The target was a toxin from Corynebacterium, or possibly one domain of it.

Target sequence: MFGDVERFSVMMGCMIRLLPSALRHGIEKSDILQAWNRPIASFTERDDPLKVIRLGFDSHARLLEVGGEIYSDGQQKIFHAMVARRVYTERIGWR

Its binding site combined helices, strands and loops, and was engaged by an antibody Fv.

Starting design: VH: QVQLVQSGAEVKKPGASVKVSCKAFGYLFTLYEMHWVRQAPGQGLEWVGWIDPYFGNTNYAQKFQGRVTMTRDTSISTAYMELSRLRSDDTAVYYCAREDDYSPLSLIWGQGTMVTVSS VL: DIQMTQSPSSVSASVGDRVTIACRASESSDGFLNWYQQRPGKAPQLLIYAVDELGSGVPSRFSGSGSGTDFTLTINSLQPEDFATYYCQQIDETGDTFGGGTKLEIK

The two are predicted to dock like this:
Amino acid sequence: MFGDVERFSVMMGCMIRLLPSALRHGIEKSDILQAWNRPIASFTERDDPLKVIRLGFDSHARLLEVGGEIYSDGQQKIFHAMVARRVYTERIGWR
Amino acid sequence: QVQLVQSGAEVKKPGASVKVSCKAFGYLFTLYEMHWVRQAPGQGLEWVGWIDPYFGNTNYAQKFQGRVTMTRDTSISTAYMELSRLRSDDTAVYYCAREDDYSPLSLIWGQGTMVTVSS
Amino acid sequence: DIQMTQSPSSVSASVGDRVTIACRASESSDGFLNWYQQRPGKAPQLLIYAVDELGSGVPSRFSGSGSGTDFTLTINSLQPEDFATYYCQQIDETGDTFGGGTKLEIK
């Protein structure tokens, strides 16, 4: 269970890579990683490779949606980040 | 299944404008950015820009700044690209394309719309 | 904007050959690079994403590599269906850029 990816990455040499598309909506890199590492919800979109949407807060108390893939060798690629859209906030009962 | 269906071919004179539509099927339209890419006959691909259909913000390639406008109508799941002050070298097939869920940053393409600009 | 230079512009090869296609960015970036195949009269189709990841259903004879400004697509043991035009695409936080294309023709 990924509860503290920051420590895990330092110890194991695993890398989380932010793809350029994750920056297109102007979310700062540190806020993206915070939301990814401390999610309040996670939705699986696909299993091979594992594709997830995680909801988490940024440093400005905004709820973010962050999309990424987790590979069998432990690599993680974040390709999407923005202020959470209604389709996801509805899934956690925010309406 | 995801499908992007574009409007039909257009013939325009220099100086006119053209508006190409792209209707989305099989997914929640506002969840994915929509790209526009063109290809002149016998030439390579040229990225025109993208629109975020949820918020409506856009980003255009420098070459097209001031001549292109991308919009959408979320009630009918349709994106639009309008190119103004047409000239003969704007003759091309214009594609709309959506980012692929399974291969991030890659594109799923519409069938293309031929725009011919001739006197 | 990043400029993408793709080489060669065309290559003539035979079934079974190994072909390497290059793409060079004008600036080093942390961006990722994709490769597309386009058959005549068809829209482009994804081959490689994120420099070296195979697209869904893409045969293992295709591979991508590179870093910084220099990237390559390699096709091992060409098949008849591989004769097409190939494009690289650089993605950055402001937009996309395609290479000029490489037409792969049967010798």

One helical stretch of the target presented Pro20, Ser21 and Arg24, followed by His25 in a loop. The strands contributed Leu19, Lys51, Glu69, Lys77 and Phe79, while Arg85 led into another helix bearing Arg86, Val87 and Tyr88. Below, binder residues are marked HC (heavy chain) or LC (light chain) and numbered sequentially along each chain; unmarked residues are the target's. All structures and binding outcomes were computed rather than measured.

Round 1 tested HC L105R in CDR-H3, which was predicted to reduce binding sharply relative to the starting design, the first incumbent. HC Leu105 had rested against Leu19 and Ser21, whereas the variant could not be placed reliably. In this setting, a long, charged side chain may have fitted poorly where leucine packed.

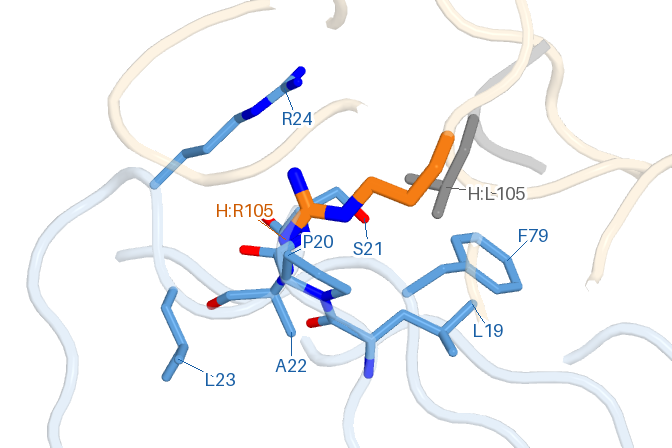
HC L105R laid onto the earlier pose near Leu19 and Ser21, with the old side chain gray, the new one orange and target residues blue. In every panel, a dashed line is a polar contact in that particular model; some don't hold up in repeat predictions, and the text doesn't count them.

Round 2 brought LC D30Y in CDR-L1: a worse predicted binder. LC Asp30 had made no consistent contact with the target, and the tyrosine variant had no dependable pose, so the contacts left the loss unexplained.

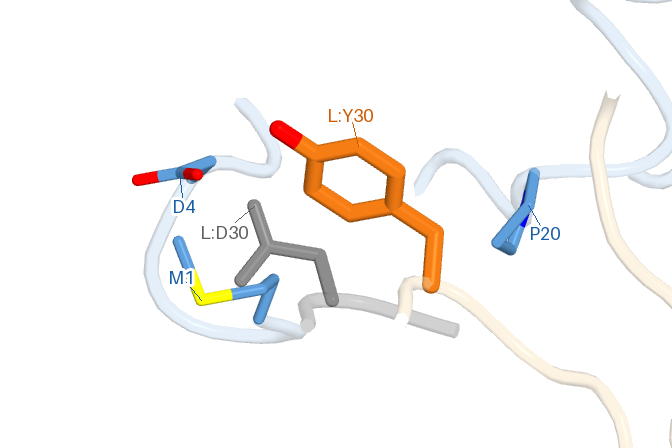
LC D30Y with target Met1, Asp4 and Pro20.

Round 3 tried HC E33D in CDR-H1; modelled binding held steady. HC Glu33 had hydrogen-bonded to His25, which aspartate, one methylene shorter, only grazed. The smaller acid seemed tolerable, but the incumbent stayed.

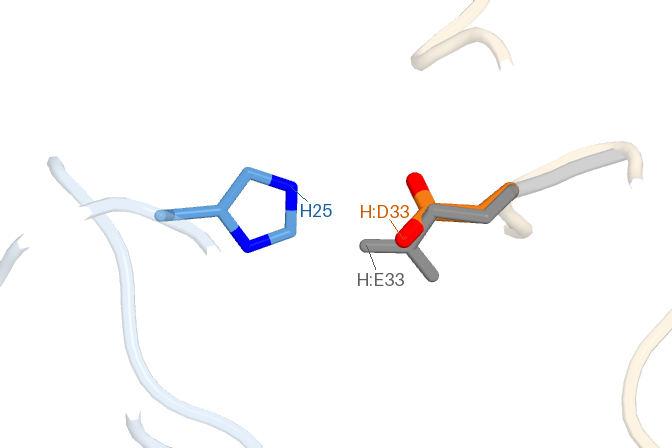
HC E33D with target His25.

In round 4, the binder with LC E53Y in CDR-L2 was predicted to be comparable to the incumbent. LC Glu53 had formed a salt bridge with Lys77. Tyrosine instead lay against Pro49 and Tyr71, while LC Phe32 gained packing with Lys77. The new packing may have offset the lost charge pair, and the substitution was not kept.

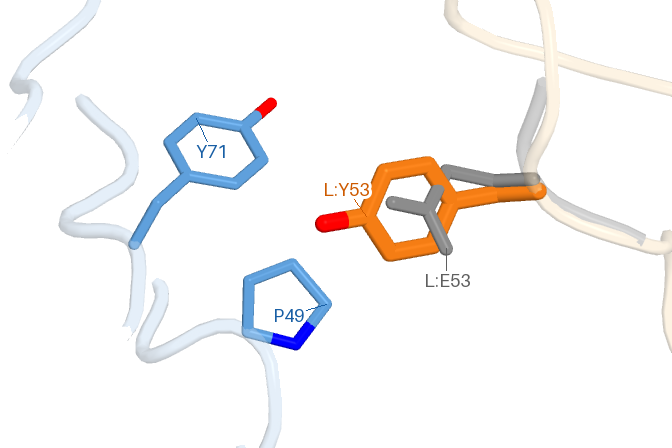
LC E53Y with target Pro49 and Tyr71, the old binder laid onto the new pose.

Round 5 introduced LC I91W in CDR-L3, which reduced predicted binding. LC Ile91 had only brushed Pro20 and Arg24, and no reliable pose emerged with tryptophan. A light contact need not mean spare room, and the large indole may have crowded this spot.

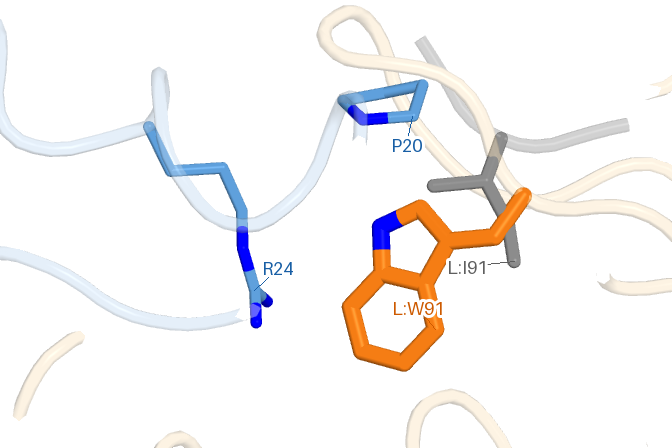
LC I91W with target Pro20 and Arg24.

Round 6 brought LC F32E in CDR-L1: a better predicted binder, and the new incumbent. LC Phe32 had packed against Leu19 and Pro20. Glutamate preserved those contacts, extended them to Ser21, and hydrogen-bonded to both the serine's backbone and its side chain. A carboxylate can accept hydrogen bonds that a phenyl ring cannot, which probably suited the start of this helix. Elsewhere, LC Tyr49 gained packing and a hydrogen bond with Glu69, and LC Asp52 formed a salt bridge with Lys77.

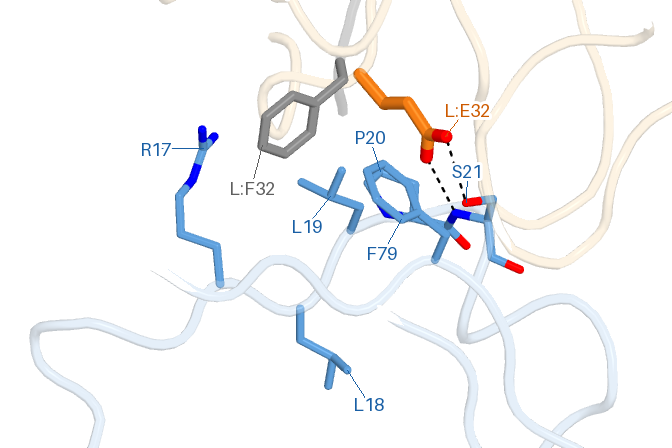
LC F32E with target Leu19, Pro20, Ser21 and Phe79.

Round 7 tried HC Y102H in CDR-H3; computed binding stayed level, and tyrosine was retained. In the incumbent, HC Tyr102 lay against Glu45, Ile53 and His80 and hydrogen-bonded to Tyr88. Histidine merely skimmed Lys51. The contacts did not explain why giving up so much cost so little.

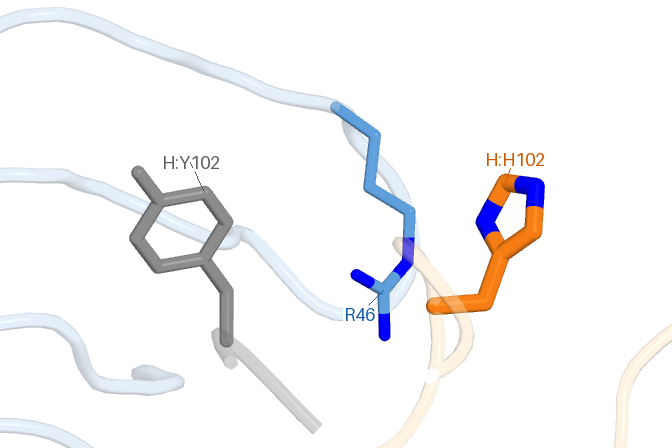
HC Y102H with target Arg46, the old binder laid onto the new pose.

In round 8, the binder with HC E33Y was a weaker predicted hit than the incumbent. Tyrosine kept a hydrogen bond to His25 and added packing against Arg24 and His25, but HC Leu31 no longer packed against Arg85. Since aspartate had been tolerated earlier, this position beside Arg24 may have preferred negative charge, modest size or both.

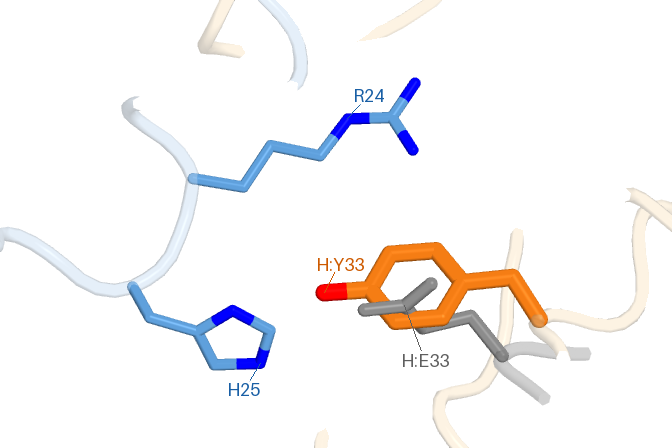
HC E33Y with target Arg24 and His25.

Round 9 tested HC L31W in CDR-H1, which greatly reduced predicted binding. The binder's backbone hydrogen bond to Arg85 survived, but where leucine had leaned on Arg85, tryptophan leaned on Val87. The compact aliphatic side chain probably fitted alongside the arginine better than a broad, rigid ring system.

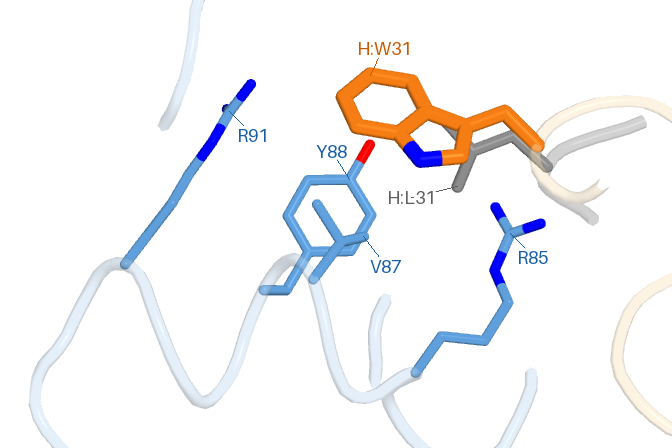
HC L31W with target Arg85, Val87, Tyr88 and Arg91.

Round 10 brought HC Y54L in CDR-H2: a far worse binder in the prediction. HC Tyr54 had packed against Arg85 and hydrogen-bonded to the backbone of Arg86. Leucine kept the packing but had no hydroxyl for that bond. The backbone hydrogen bond from HC Thr30 to Arg85 and the contact between HC Phe55 and Met82 also vanished, suggesting that the surrounding patch had loosened.

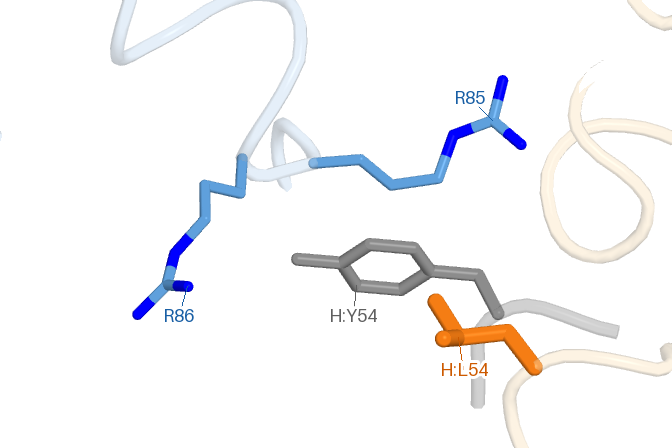
HC Y54L with target Arg85 and Arg86.

Round 11 tried HC L105R again, now alongside LC F32E; modelled binding rose, and the variant became the incumbent. Unlike in round 1, HC Leu105 had no persistent target contact to lose, and arginine made none either. The one gain was a hydrogen bond from the backbone of HC Asp101 to Lys51. The benefit may have been indirect, through the shape of CDR-H3. The same substitution thus had opposite predicted effects in two backgrounds.

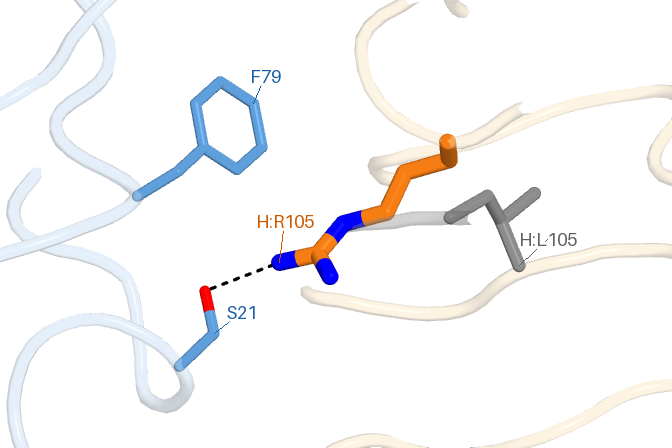
HC L105R with target Ser21 and Phe79.

In round 12, the binder with HC Y54F was predicted to be much weaker than the incumbent. Only the hydroxyl was removed, yet phenylalanine held neither the bond to Arg86 nor the packing against Arg85. HC Asp52 also lost its packing with His25, and HC Asp101 its backbone bond to Lys51. The hydroxyl appeared to anchor the ring.

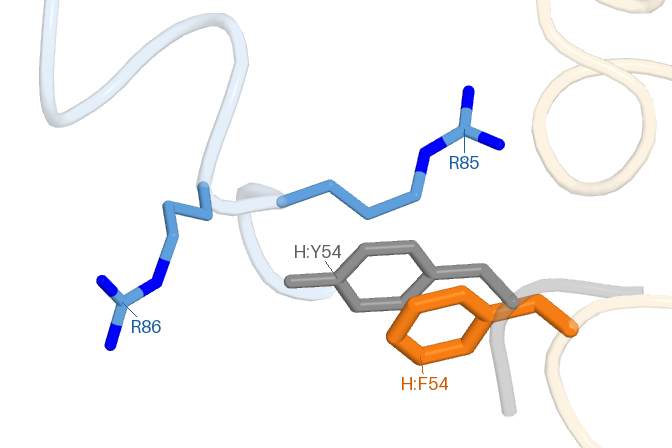
HC Y54F with target Arg85 and Arg86.

Round 13 introduced LC D92S in CDR-L3, which improved predicted binding and was carried forward. LC Asp92 had grazed Pro20, and serine lightly touched both Pro20 and Arg24, while the backbone bond from HC Asp101 to Lys51 disappeared. These contacts did not account for the gain. One possibility was that a small neutral residue eased repulsion in an acid-rich loop.

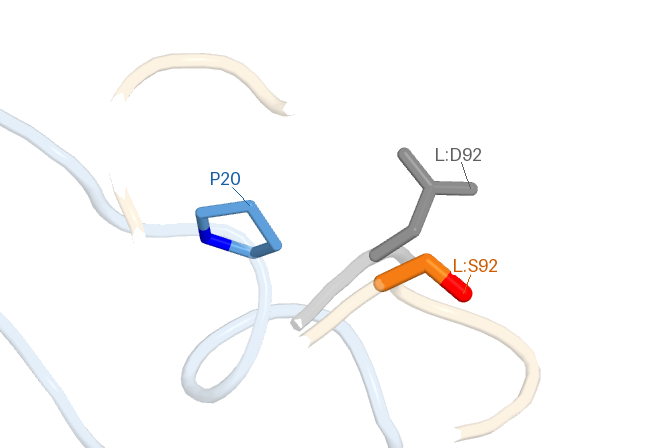
LC D92S with target Pro20.

Round 14 brought HC Y54W: a much worse predicted binder. Tryptophan still lay against Arg85 but lacked the hydrogen bond to Arg86. HC Tyr102 gained a hydrogen bond to Glu65, while packing was lost between HC Trp50 and His25 and between LC Ile91 and Ser21. Like leucine and phenylalanine, the larger ring apparently could not replace a well-placed hydroxyl.

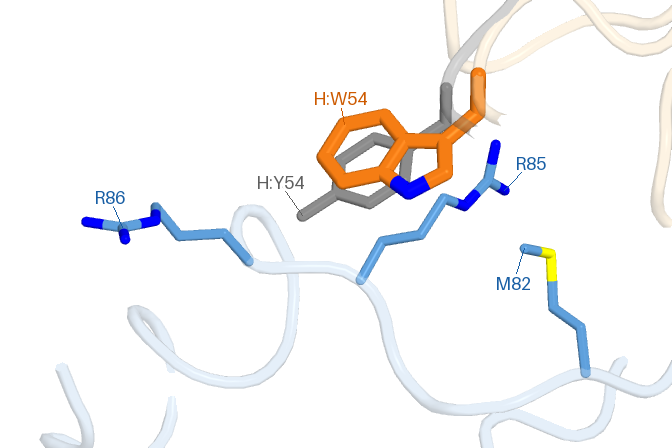
HC Y54W with target Met82, Arg85 and Arg86.

Round 15 tried HC P104A in CDR-H3; binding held steady in the model, and proline stayed. HC Pro104 had sat against Phe79, whereas alanine found no regular partner. HC Leu31 also lost its packing with Arg85, and HC Asp52 its hydrogen bond to His25. Why these losses were tolerated was unclear, and it cautioned against blaming rounds 8 and 9 on lost Arg85 packing alone.

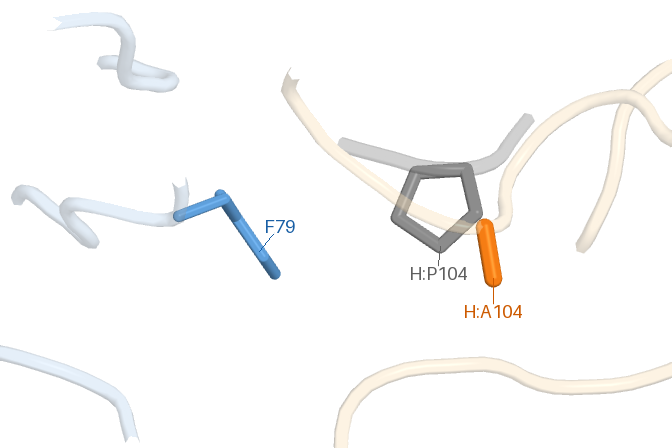
HC P104A with target Phe79.

In round 16, the binder with HC T30D in CDR-H1 was a comparable predicted hit and did not replace the incumbent. Threonine and aspartate both hydrogen-bonded to Arg85 through their backbone, which probably explained why the exchange mattered little.

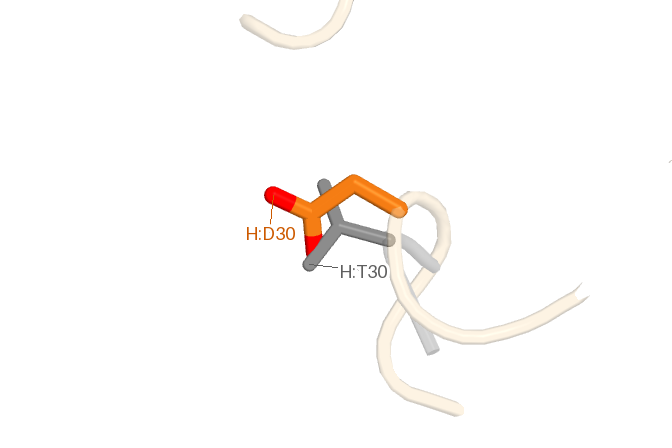
HC T30D, with no target residue close enough to be drawn.

The best design overall combined LC F32E, HC L105R and LC D92S. It was predicted to bind far better than the start, and its interface was modelled with moderate confidence.

Final design: VH: QVQLVQSGAEVKKPGASVKVSCKAFGYLFTLYEMHWVRQAPGQGLEWVGWIDPYFGNTNYAQKFQGRVTMTRDTSISTAYMELSRLRSDDTAVYYCAREDDYSPRSLIWGQGTMVTVSS VL: DIQMTQSPSSVSASVGDRVTIACRASESSDGELNWYQQRPGKAPQLLIYAVDELGSGVPSRFSGSGSGTDFTLTINSLQPEDFATYYCQQISETGDTFGGGTKLEIK

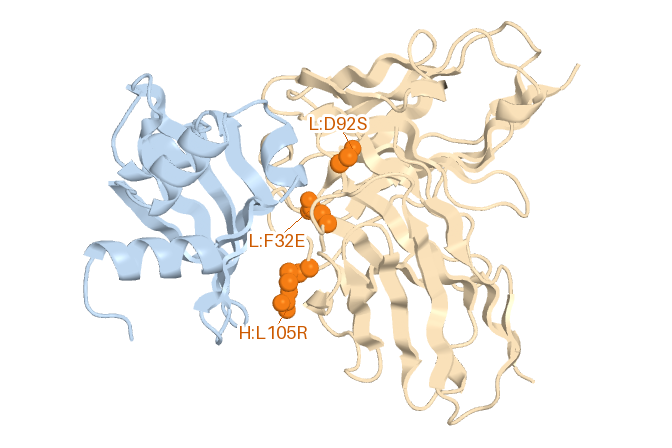
The whole final complex, with the target pale blue, the binder pale orange and side chains that differ from the start as orange spheres.

Against this target, the predictions most clearly favored tyrosine at HC 54, with its ring against Arg85 and its hydroxyl reaching the Arg86 backbone, and glutamate at LC 32 to accept hydrogen bonds from Ser21. They also favored leucine at HC 31, an acid at HC 33 near Arg24 and His25, and a small neutral serine at LC 92. Arginine at HC 105 helped only once LC Glu32 was present. In the final model, HC Asp100 paired with Lys51, LC Asp52 and LC Glu53 with Lys77, and LC Asp96 with Arg24, although of these only LC 53 was varied. That position tolerated its substitution, as did HC 30, HC 102 and HC 104. The predictions argued against replacing HC Tyr54, even with another aromatic residue, and against bulky rings at HC 31, HC 33, LC 30 and LC 91.